# A nanobody against the helical face of a plasmid stabilization protein

A phenylalanine projecting from a helix marked the centre of this site, on a bacterial plasmid stabilization system protein. In the starting nanobody, CDR1 and CDR2 gathered around its ring, while CDR3 extended toward the target's N-terminal strand.

Target sequence: MHNIFYTPQAQKDLADIRDFIEKNDPEIAIKVIETIFFYINNLSLFPHIGKQSNSQLWCREIIEPTFRYRIIYEYDGTHVRVVAIFKYKNM

Starting nanobody: QVQLQESGGGLVQTGGSLRLSCKASGRGFDKLNSAWSRQAPGKQREFVASISGSGGLTYYSGSVKGRFTVSRDNAKETVYLQMNDLKPEDSAVYYCAAKRPIKLDFSEITTDYWGRGTQVTVSS

All structures and binding changes described here were computed, and none was measured. Numbering runs sequentially along each chain and follows no antibody scheme. Replacements were always in the binder, and each variant was compared with the working design, the best one up to that point.

## CDR3 and the N-terminal strand

E108T left predicted binding about the same. The glutamate had rested against target N3, and the threonine lay against target F5 instead. Exchanging one peripheral contact for another apparently mattered little, and the starting design was kept.

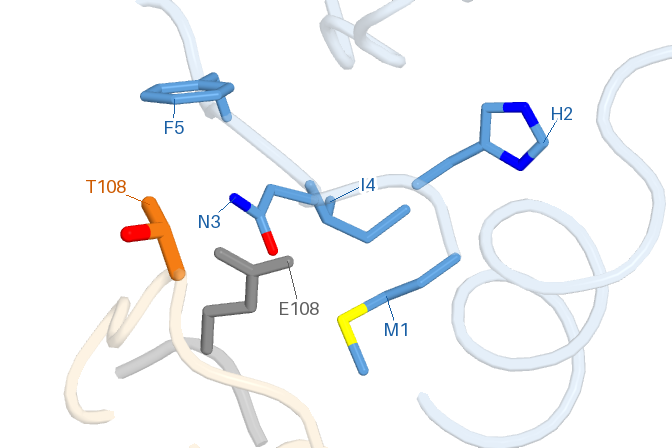
E108T beside target M1 to F5, with the old side chain in gray, the new one in orange and target residues in blue. Here and below, any dashes link polar atoms that lie close in one sampled model; the text goes by what most predictions agree on, which may be fewer bonds.

F106I also made no clear difference to the modelled interaction and was not adopted. The ring had packed against target Y6, Q11 and L14, whereas isoleucine only grazed Y6. Binder I102 left target F37 and I40 but gained a backbone hydrogen bond to N41, which may have offset the lost packing.

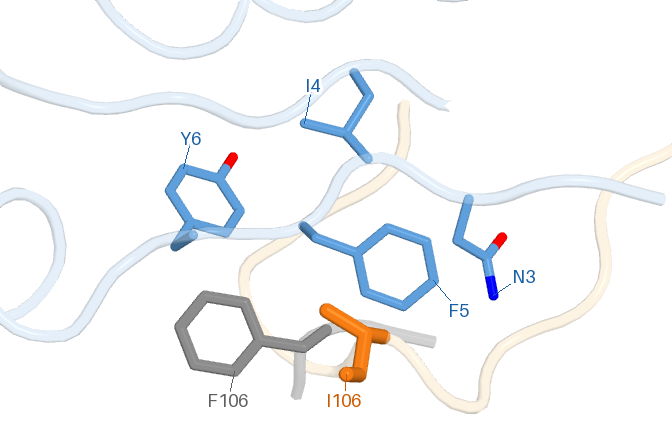
F106I near target N3, I4, F5 and Y6, with the old binder laid onto the new pose.

L57A+I102V+L104D+T110A was predicted to destabilize the complex severely, and no reliable pose emerged. Binder L57 had covered target T35 and F38, while I102 and L104 both met target F37. Trimming these side chains and placing a carboxylate near an aromatic ring plausibly weakened two hydrophobic patches at once, although no single replacement could be blamed.

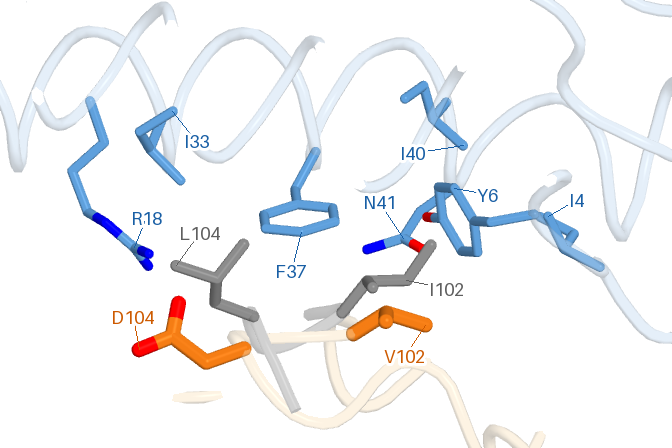
I102V and L104D with target residues including R18, F37, I40 and N41.

## CDR2, the base of CDR3 and CDR1

With S52N+L57I+T110L+D112A, the modelled interaction got stronger, and this variant became the working design. Binder N52 stayed on target F38, and I57 reached E34 as well as T35 and F38. Binder L110 and A112 made only glancing contacts, but D112A removed a charge from beside the nonpolar target residues M1 and L45. Binder K99 also gained a hydrogen bond to target N41. Any of these changes could have contributed.

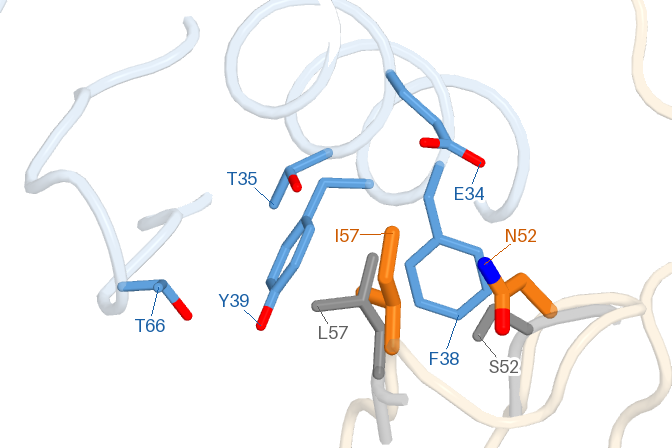
L57I and S52N with target E34, T35, F38, Y39 and T66.

T111I had no appreciable predicted effect and was set aside. Threonine and isoleucine both merely brushed target M1, so the added hydrophobic surface probably had little to bury itself against.

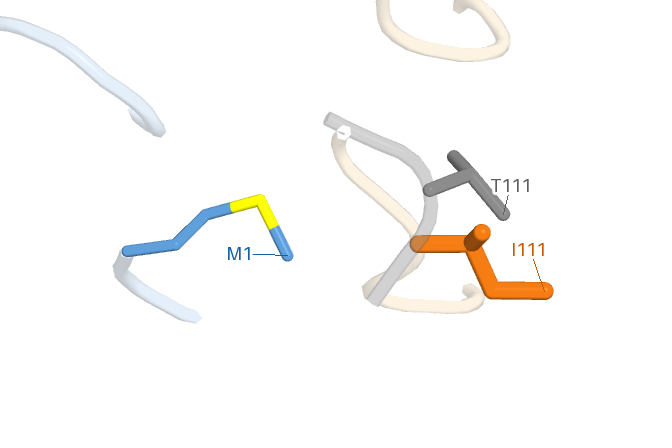
T111I beside target M1.

A35L was predicted to stabilize the complex and was carried forward. Alanine had already touched target F46, and leucine kept that partner, presumably filling the space beside the ring more completely. The hydrogen bonds shifted too: binder K99 gained one to target S44, and the backbone bond to target N41 passed from I102 to R100. Because it was made alone, this replacement could be credited with the gain.

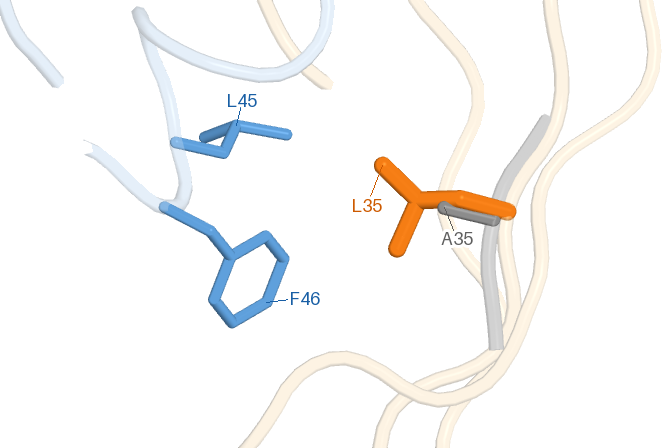
A35L with target L45 and F46.

## The central helix and its flanks

L35A+N52Y+L104A+E108W was expected to hurt binding badly and yielded no dependable pose. It took leucines away from target F46 and from the I33/F37 patch, and introduced large rings near target F38 and the N-terminal strand. Reversing A35L probably cost something, and further loss of packing or crowding may have added to it.

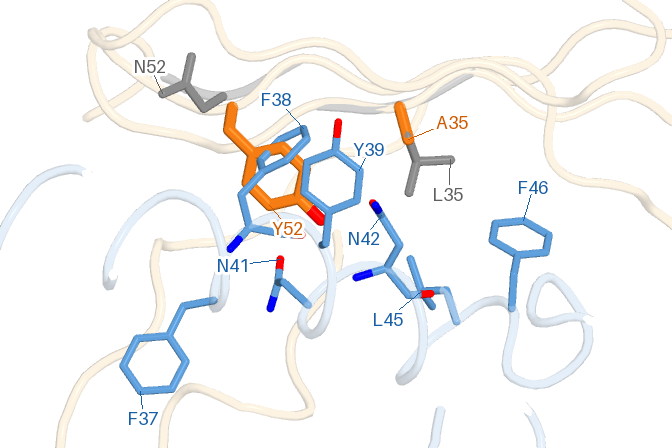
N52Y and L35A, laid onto the earlier design's pose, with target residues including F38, L45 and F46.

For S50Y+T58I+E108L+L110I, the modelled interaction became far weaker, again without a trustworthy pose. Binder S50 had sat against target F38 and hydrogen-bonded to N42, an arrangement that a tyrosine might be too large to preserve. Binder T58 had bonded to target Y39 through its backbone, which isoleucine could in principle still do. Position 50 was thus a reasonable but unproven suspect.

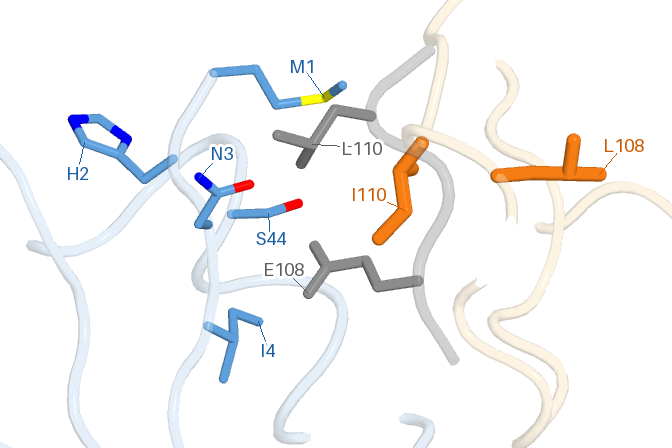
L110I and E108L, laid onto the earlier design's pose, with target M1 to I4 and S44.

Y59E+L104F+F106L+L110E was predicted to be strongly destabilizing. Binder E59 kept target Y39 but lost I49, and L106 retained only Y6 from the phenylalanine's broad patch. Binder F104 lay against target L14, A15 and F37, and E110 formed a hydrogen bond to S44. These new contacts seemingly did not repay the cost of putting charges where tyrosine and leucine had packed.

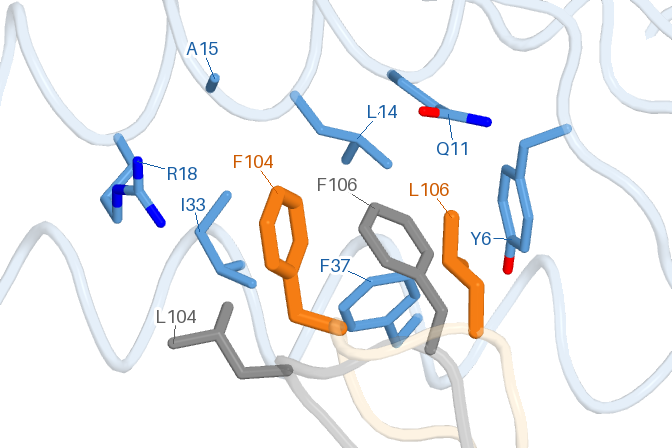
L104F and F106L with target residues including Y6, L14, A15 and F37.

A large predicted loss also followed S50L+N52L+R100S+I109W, which could not be placed on the target with confidence. Leucine at binder position 50 could not supply serine's side-chain hydrogen bond to target N42, and two leucines may have crowded F38. Binder R100 had bonded to target N41 through its backbone, and I109 had lacked a stable partner. The working design was unchanged.

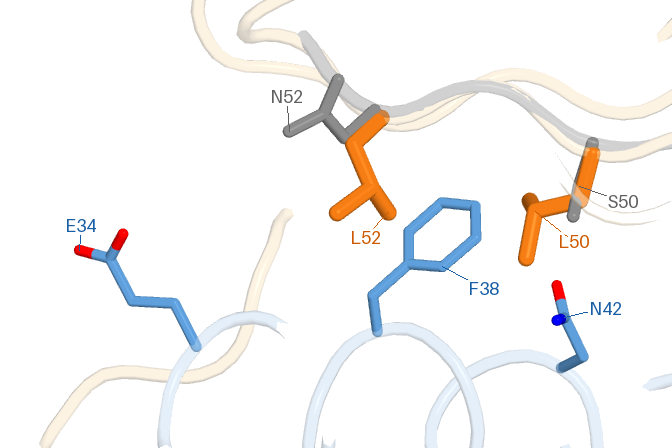
S50L and N52L, laid onto the earlier design's pose, with target E34, F38 and N42.

## The CDR3 rim and the Y39 patch

E108R was expected to hurt binding and was not kept. The glutamate had skimmed target H2, I4 and S44, whereas the arginine skimmed N3, and binder K99 lost its packing on target M1. Such light contacts did not clearly explain the result.

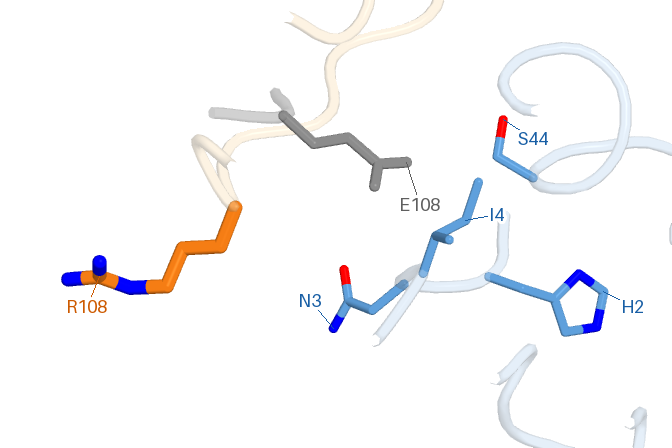
E108R with target H2, N3, I4 and S44.

T111I, now on the design carrying L35, again left the modelled interaction essentially unchanged and was not retained. The side chain stayed at the fringe of target M1, while binder K99 shifted its packing from M1 to N41.

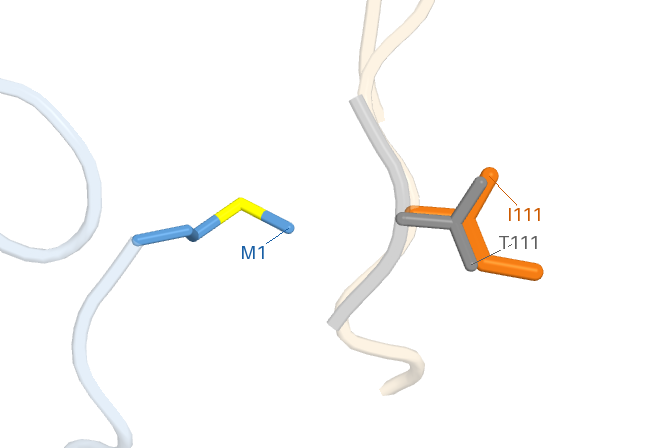
T111I next to target M1.

With T58L+Y59F+K99D+I102S, the modelled interaction got weaker. Binder L58 preserved the backbone hydrogen bond to target Y39, and F59 kept Y39 and I49 while adding N42. The visible losses lay in CDR3, where D99 gave up lysine's hydrogen bond to target S44 and its contact with M1, and S102 held only F37. These shorter polar side chains were the likelier cause, and the variant was dropped.

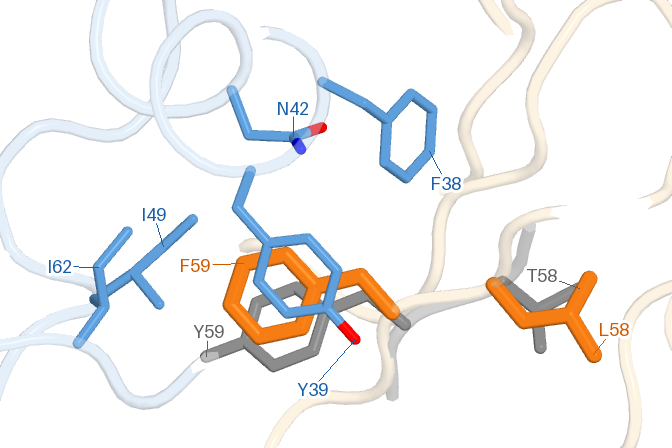
Y59F and T58L with target F38, Y39, N42, I49 and I62.

F106V was predicted to be roughly neutral, so phenylalanine stayed. Valine made no persistent contact where the ring had met target Y6, Q11, L14 and F37. Binder L104 picked up target Y6, however, and I102 regained its backbone bond to N41. As with F106I, the loop seemed able to rearrange around a smaller residue.

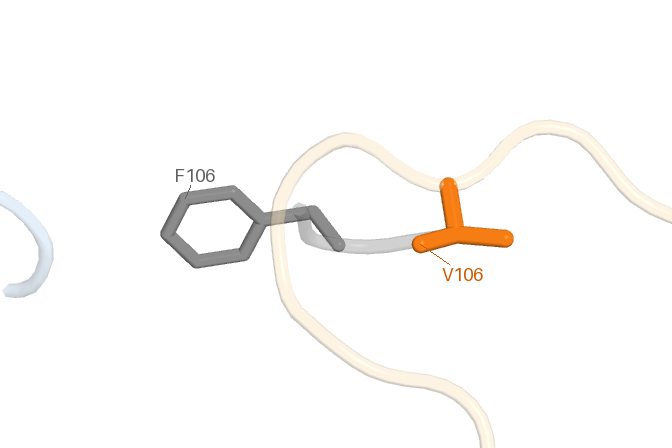
F106V, with the old binder laid onto the new pose and no target residue close enough to be drawn.

## CDR1 and CDR3 around target N41

N33I+I51H+Y59W+L104F made the modelled interaction much weaker and was discarded. Binder I33 added target N41 to its contact with F38, while H51 remained marginal. Binder W59 spread across target F38, Y39, N42, I49 and I62, and F104 added L14 and R18. This wider coverage did not explain the loss, although the larger rings may have strained the fit, and the backbone bond from binder R100 to target N41 disappeared.

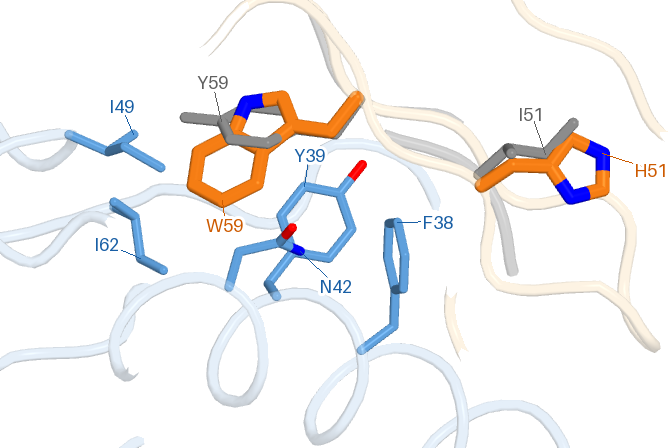
Y59W and I51H with target F38, Y39, N42, I49 and I62.

N33L+I102V+E108R+T111I was expected to help binding and became the working design. Binder L33 packed on target F38 and N41, V102 traded side-chain packing for a backbone bond to N41, and L35 now also reached target L45. Binder R108 had no lasting partner, and I111 remained peripheral. Alone, E108R had been unfavorable and T111I neutral, which pointed toward N33L or I102V without isolating either. Since I33 had made the same contacts in an unfavorable variant, the surrounding residues may have mattered as well.

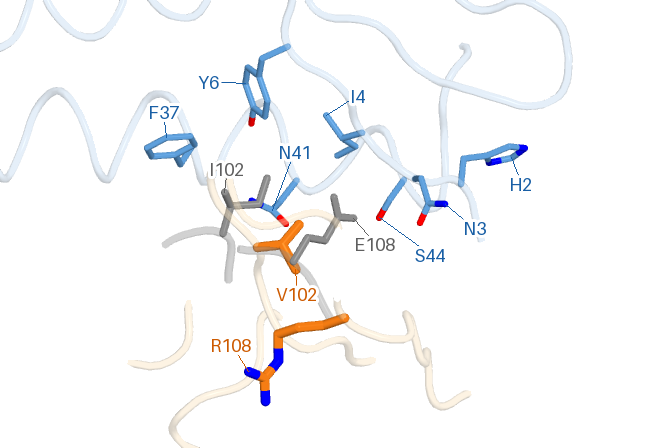
I102V and E108R with target residues including N3, Y6, F37, N41 and S44.

## The assembled interface

The best design overall carried N33L+A35L+S52N+L57I+I102V+E108R+T110L+T111I+D112A. Its predicted binding was far stronger than that of the starting nanobody, and its interface was modelled with confidence.

Final nanobody: QVQLQESGGGLVQTGGSLRLSCKASGRGFDKLLSLWSRQAPGKQREFVASINGSGGITYYSGSVKGRFTVSRDNAKETVYLQMNDLKPEDSAVYYCAAKRPVKLDFSRILIAYWGRGTQVTVSS

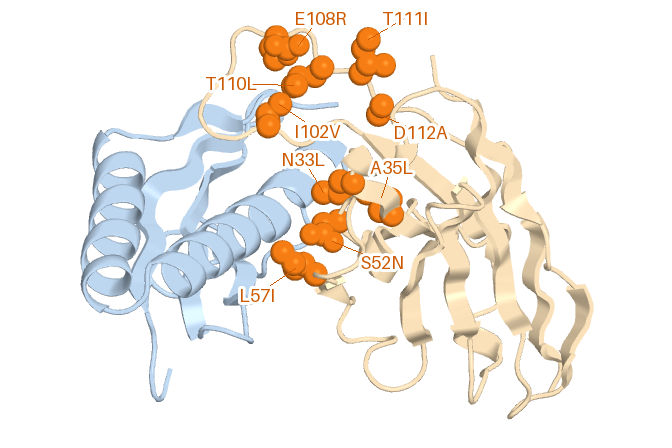
The whole final complex, with the target in pale blue, the binder in pale orange and side chains that differ from the start as orange spheres.

## What the target favors

The predictions favored close nonpolar packing on two target phenylalanines. Target F46 and its neighbor L45 were enclosed by binder L35 and the framework residues S37, R45, F47 and W114, and leucine over alanine at position 35 was the only gain traced to a single replacement. Target F38 was covered by binder L33, N52, I57 and Y59, with Y59 also spanning target Y39 and I49. Binder L104 lay against target F37 and L14.

Between these patches, the models favored keeping the hydrogen bonds: a small serine at binder position 50 for target N42, a long lysine at 99 for N41 and S44, and the backbones of 58 and 102 for Y39 and N41. At the rim, positions 106 and 111 tolerated the hydrophobic alternatives tested singly, and 108 accepted threonine, although arginine alone was unfavorable there.

The predictions argued against bulky residues at binder position 50, acidic residues at 59 or 99, and any tested departure from leucine at 104, though each of these warnings came from combined replacements. Overall, they favored medium aliphatic side chains fitted against the target's rings over larger aromatics that simply touched more of its surface.